# Mutating a nanobody against a Streptomyces acyl carrier protein

The target is a putative acyl carrier protein from Streptomyces.

Target sequence: MSVQFEQLKEILVTRLRVAEEQVTPEATWEDIELDSLAMVELSLMLEENCGLQIGDDELLETPTISDMVRLMEERSTKA

Starting nanobody, numbered sequentially along the chain: QLQLVESGGGLVQAGGSMRLSCAASGFSDTAAMGWHRQAPGKQRELVAKIARDRTGYDDSVKGRFTISRDNTKNTVYLQMNSLKVEDTAVYYCAALVFRGGRLEQYWGQGTQVTVSS

A model of the two together, with the target as the first chain:
């Protein structure tokens, strides 16, 4: 798994209390039971911890964990 | 019925302050909310967002704007200080909710903010 996947997994598990076994690339945010408040909290945590600015449009366009990881990888190469 | 209604916009001198309000009806207190703005000829951009006690701001407004939420009134606020001419825009309240397994975004009608030099 990528560095970005492990970063995202750590935030989901330790900060948003998602069960570790639920964090798979294929999972949707609904599969891991995040509500919209938790999704925006996630975007803010990514900004705080990883320096990645994730806008609301990008949240709407990344329905799965792997989609978010791809966005995170894309933003890392543009730094 | 889900509804967002902005108020508080108007004309203000550069360096001045203004407070925007967004009254939300039909949304639960678990809905994430924020403010966006659209200047003439530009794309709509995020200004501020709030989720529980966490807030985020666009770099252009950090230190000048403060977002807050009053769940007892189901209202979100944007306090704008040290306003600049480039802050001139229509300001939109937005909310994110899951519906039918999909994250969806709802918008208010917008309120005009004009900053004069």
């Amino acid at each position: 798994m990528s560095v970005q996947f492990e970063q995202l997994k750590e935030i989901l598990v330790t900060r948003l209390r998602v069960a570790e076994e639920q964090v798979t690339p294929e999972a949707t945010w609904e599969d891991i039971e995040l509500d919209s408040l938790a999704m925006v909290e996630l975007s803010l945590m990514l900004e705080e911890n990883c320096g990645l600015q994730i806008g609301d449009d990008e949240l709407l366009e990344t329905p799965t964990i792997s989609d978010m990881v791809r966005l995170m990888e894309e933003r890392s190469t543009k730094a | 019925q889900l509804q967002l209604v902005e108020s508080g916009g108007g004309l203000v001198q550069a360096g001045g302050s203004m407070r925007l309000s967004c009254a939300a009806s039909g949304f639960s207190d678990t809905a994430a909310m924020g403010w966006h703005r659209q200047a003439p000829g530009k794309q709509r951009e995020l200004v501020a967002k709030i989720a529980r006690d966490r807030t985020g701001y666009d770099d252009s407004v950090k230190g000048r704007f403060t977002i807050s939420r009053d769940n007892t009134k189901n209202t979100v606020y944007l306090q704008m200080n040290s306003l600049k001419v480039e802050d001139t825009a229509v300001y939109y309240c937005a909310a994110l909710v899951f519906r039918g397994g999909r994250l969806e975004q709802y918008w208010g009608q917008g309120t005009q903010v004009t900053v004069s030099s």

All structures and outcomes here are computed, and none has been checked by experiment.

1. The first candidate, T55->I, is a poorer predicted binder than the starting design. In the binder's CDR2, T55 only grazes target L44. Isoleucine might seem a natural partner for that leucine, but the mutant cannot be placed reliably on the target, and so slight an original contact does not explain why.

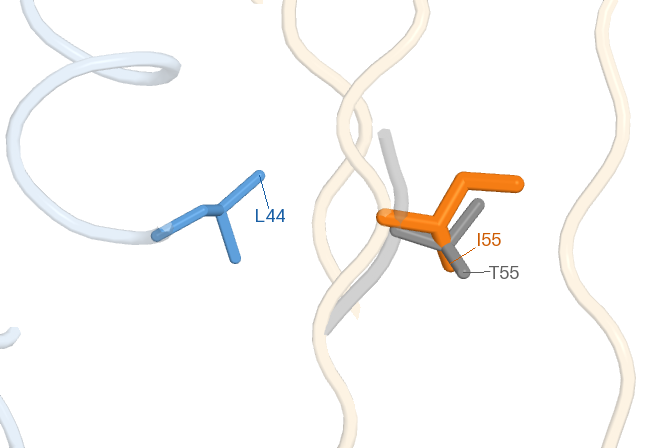
T55->I overlaid on the earlier design's pose near target L44, with the old side chain gray, the new one orange and target residues blue. Here and below, any dashes link polar atoms that lie close in one sampled model; the text follows the consensus of the predictions, so the two can differ.

2. T30->I + F98->L is predicted to destabilize the complex. Binder T30 in CDR1 makes backbone hydrogen bonds with target S36 and L37, while F98 in CDR3 rests against target W29, D35, S36 and M39. No dependable arrangement emerges for the mutant. Leucine may cover that patch less well than an aromatic ring, but either mutation could be responsible.

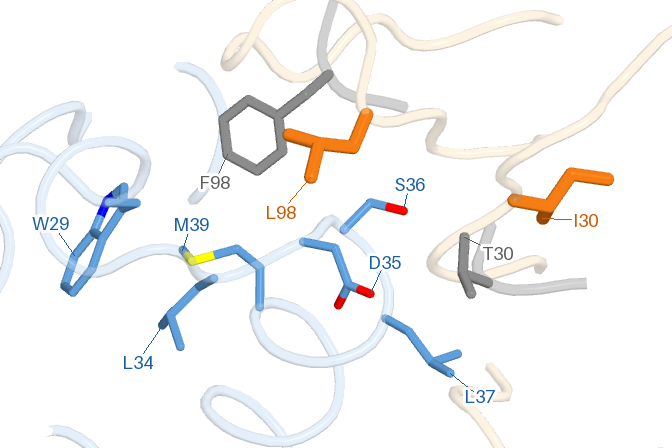
T30->I + F98->L overlaid on the earlier pose, with target W29, L34, D35, S36, L37 and M39.

3. With R52->V + L96->H, predicted binding is reduced. Binder R52 in CDR2 touches target L37 and forms a salt bridge with E41. Binder L96 in CDR3 lies against target D56 and L60 and has a backbone hydrogen bond to S36. The new contacts are uncertain. Valine cannot keep a salt bridge and histidine is more polar than leucine, so both are plausible causes.

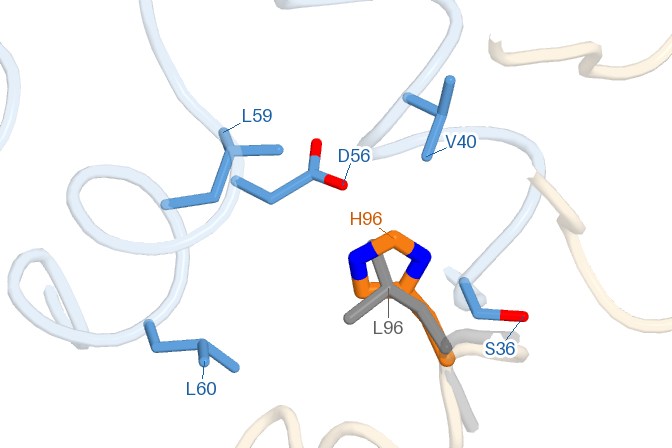
L96->H with target S36, V40, D56, L59 and L60.

4. A51->W gives a poorer predicted binder. The small CDR2 alanine sits against target L37, V40 and E41, and with tryptophan there the nanobody finds no convincing placement. A space that suits a methyl group probably cannot take a double ring.

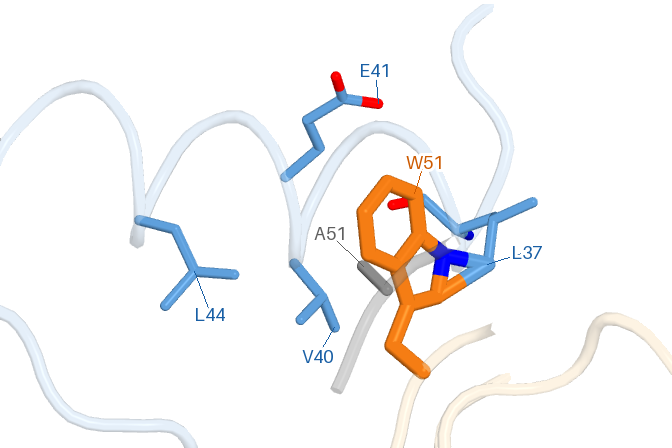
A51->W with target L37, V40, E41 and L44.

5. L103->F reduces predicted binding. This CDR3 leucine meets target S36, L59 and L60, a largely aliphatic surface. Phenylalanine is also hydrophobic, yet the modelled complex becomes unreliable, which suggests that size and shape matter here too.

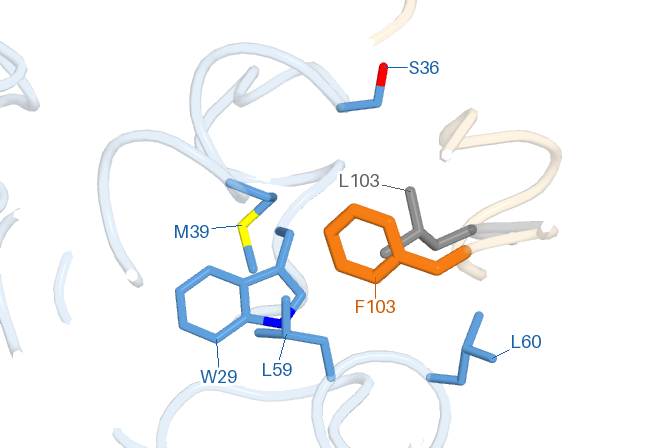
L103->F with target W29, S36, M39, L59 and L60.

6. The pair T30->V + Q105->W is predicted to destabilize the complex, so the starting design remains the best design so far. Binder T30 has its backbone bonds with target S36 and L37, and Q105 in CDR3 hydrogen-bonds to target D56 while touching L60. The mutant's contacts cannot be read with confidence. A bulky ring may suit the aspartate poorly, though its effect cannot be separated from the valine's.

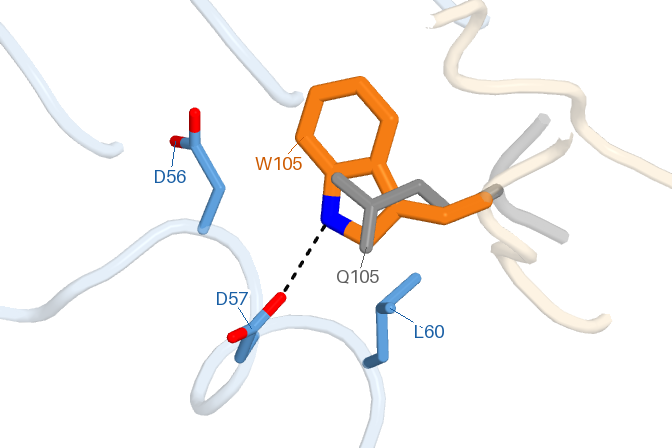
Q105->W with target D56, D57 and L60.

7. Q105->R is predicted to stabilize the complex greatly. Where glutamine offered a hydrogen bond to target D56, arginine forms salt bridges with both D56 and D57 and still leans on L60. A long, positive side chain matches these adjacent acids, which likely explains the gain. Elsewhere, target D35 picks up a contact with binder T30 and a salt bridge with binder R52. The mutation is carried forward.

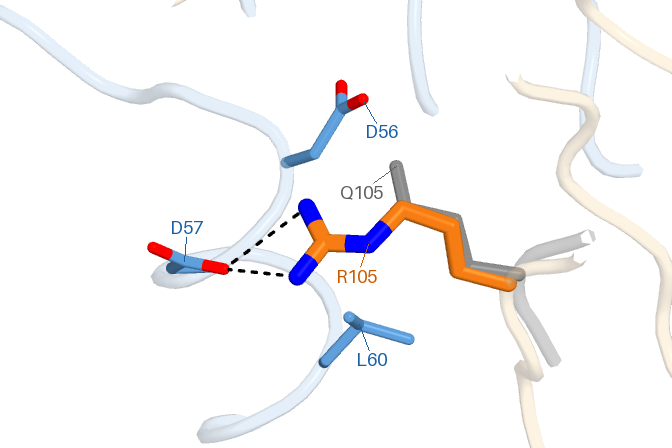
Q105->R with target D56, D57 and L60.

8. L96->I makes a much poorer predicted binder than the best design so far. Isoleucine keeps the backbone hydrogen bond to target S36 and adds contact with D56. That aspartate, however, trades its salt bridge with binder R105 for one with binder K49. Binder A32 also loses a contact with target S36, while binder L103 reaches target M39. Branching closer to the backbone may shift the interface enough to disturb the arginine's pairing.

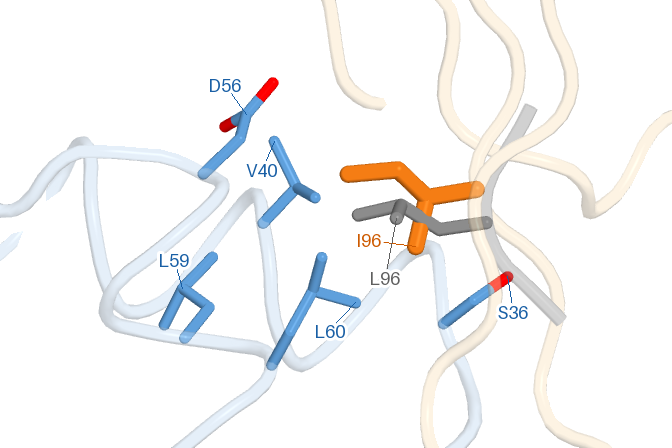
L96->I with target S36, V40, D56, L59 and L60.

9. With L103->T, predicted binding is sharply reduced. The binder's leucine lay against target S36, L59 and L60, whereas the threonine candidate has no trustworthy placement. Threonine is probably too short and polar to cover the two target leucines. Taken with the phenylalanine result, this points to a medium-sized aliphatic side chain.

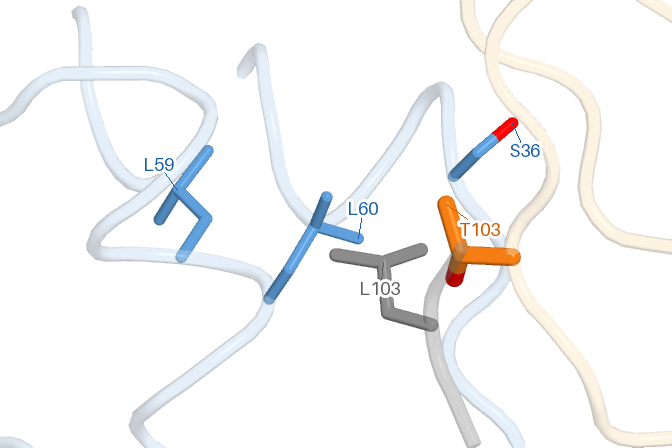
L103->T with target S36, L59 and L60.

10. A32->T is predicted to destabilize the complex severely. Binder A32 in CDR1 nestles among target S36, L37 and V40, with a backbone hydrogen bond to S36. The mutant's position on the target is unresolved, but such close quarters suggest that even a modest branched side chain is too large.

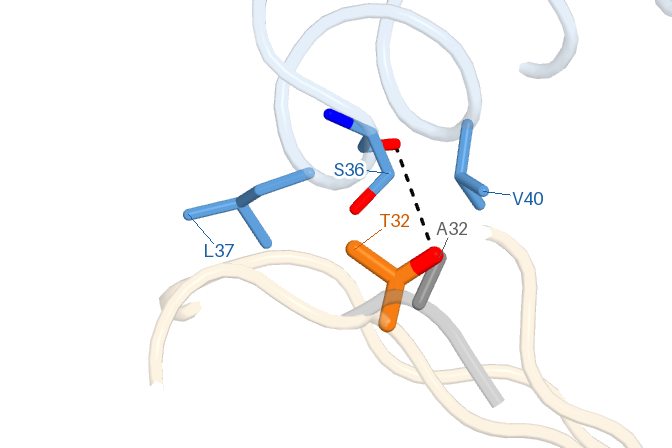
A32->T with target S36, L37 and V40.

11. D53->E + R54->E, both in CDR2, improves predicted binding. Binder D53 sat near the like-charged target E41, and E53 makes no lasting contact. Binder R54 touched target E41, L44 and M45 and formed a salt bridge with E48, but also lay near the positive R15. Binder E54 gives all of this up and itself approaches target E41. Relief of the earlier repulsions may help, although the contacts do not clearly explain the gain and neither mutation can be credited alone. Both are carried forward.

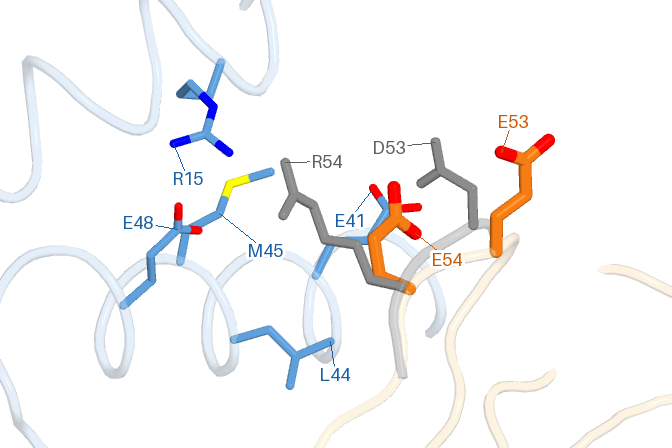
D53->E + R54->E with target R15, E41, L44, M45 and E48.

12. The candidate T30->L + I50->F is a far poorer predicted binder. In the best design so far, binder T30 has a backbone hydrogen bond to target S36, and I50 in CDR2 just brushes target V40. With both enlarged, no credible complex is obtained. Crowding at either site is possible, but the cause remains open.

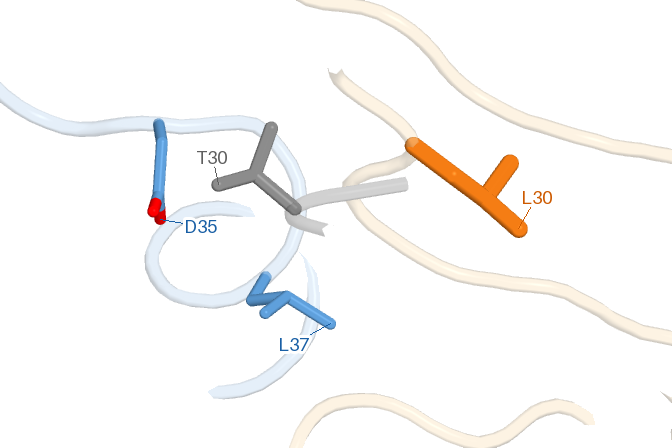
T30->L overlaid on the earlier pose, with target D35 and L37.

13. T30->G + L96->F strongly reduces predicted binding. Binder G30 loses the hydrogen bond to target S36 and only skims L37. Binder F96 keeps the leucine's contacts with target S36 and D56 and adds V40 and L60, while binder A51 gains target L37. Binder K49 exchanges its hydrogen bond to the target I54 backbone for a salt bridge with D56, and binder R105 rests less closely on that aspartate. This resembles the shift after L96->I, though a more flexible CDR1 could equally be responsible.

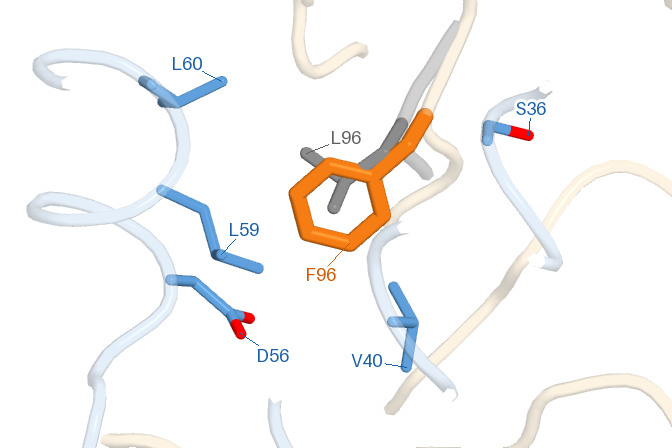
L96->F with target S36, V40, D56, L59 and L60.

14. After G100->R, predicted binding is essentially unchanged. Neither residue makes a persistent target contact from this CDR3 position. Added positive charge seems to do little for binding this acidic target unless it reaches a partner. The glycine stays.

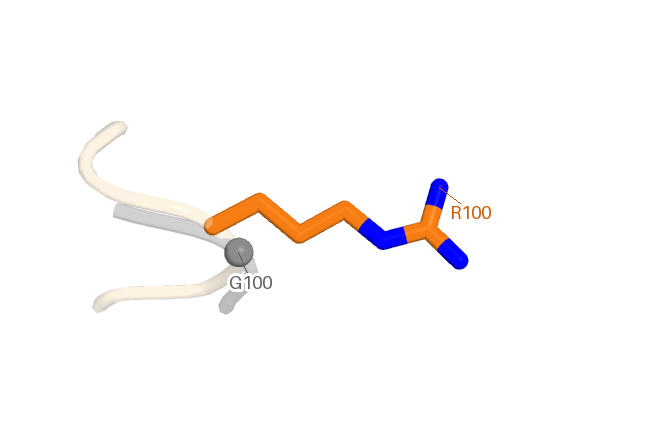
G100->R, with no target residue near enough to draw.

15. R105->F is predicted to destabilize the complex greatly. The binder's arginine lay along target D56 and L60 and formed salt bridges with D56 and D57. Phenylalanine cannot pair with either acid, and the candidate has no well-defined placement. This supports the inference that charge is what makes arginine valuable here.

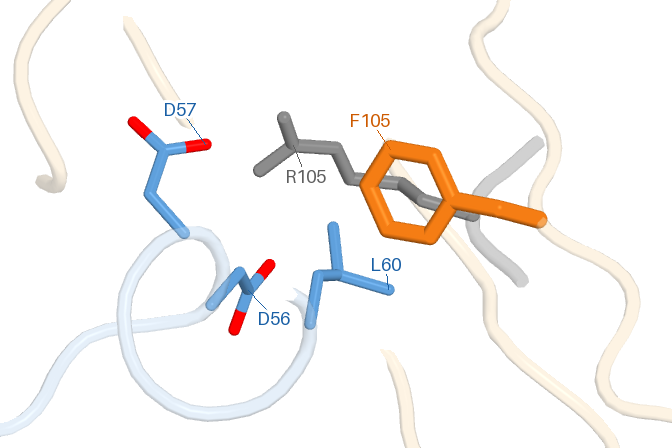
R105->F overlaid on the earlier pose, with target D56, D57 and L60.

16. M33->F yields a better predicted binder. Neither side chain at this CDR1 position consistently touches the target, so the effect appears indirect. Binder V97 and F98 gain backbone hydrogen bonds to target S36 as binder A32 loses its own, and binder A51 gains contact with target L37. The ring may adjust packing within the nanobody so that CDR3 sits more favorably. The mutation is kept.

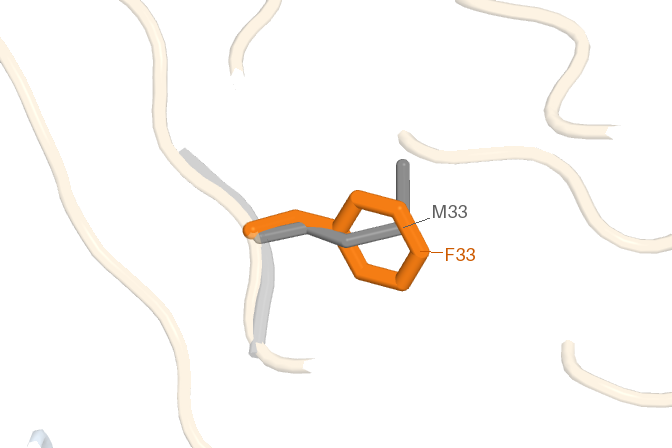
M33->F, with no target residue near enough to draw.

The best design overall carries M33->F + D53->E + R54->E + Q105->R. It is a far better predicted binder than the start, and its interface is modelled with confidence.

Final sequence: QLQLVESGGGLVQAGGSMRLSCAASGFSDTAAFGWHRQAPGKQRELVAKIAREETGYDDSVKGRFTISRDNTKNTVYLQMNSLKVEDTAVYYCAALVFRGGRLERYWGQGTQVTVSS

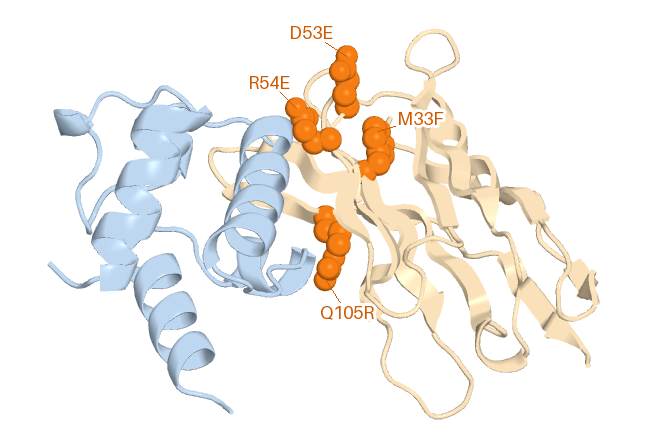
The whole final complex, with the target pale blue, the binder pale orange and the side chains that differ from the start as orange spheres.

Against this target, the predictions most clearly favor a long, positive side chain at binder position 105, where arginine pairs with target D56 and D57. Nearby, they favor leucine at binder positions 96 and 103, covering the surface around target L60. Small residues suit binder positions 32 and 51, which fit closely against target L37 and V40.

The favored design also holds target S36 through backbone hydrogen bonds from binder residues 96 to 98, with phenylalanine at position 33 apparently helping indirectly. It keeps binder F98 against target W29 and M39, and binder T30 bonded to the backbone of target L37, though these two are only ever changed in pairs of mutations. Binder K49, never mutated, links to target S43, E47 and the I54 backbone. Glutamates at binder positions 53 and 54 are favored as a pair, for uncertain reasons.

The predictions argue against added bulk at binder positions 32 and 51, isoleucine at 96, an aromatic or short polar residue at 103, and an aromatic in place of the charge at 105. They also give little reason to pursue extra contacts that come at the expense of the pairing between binder R105 and target D56.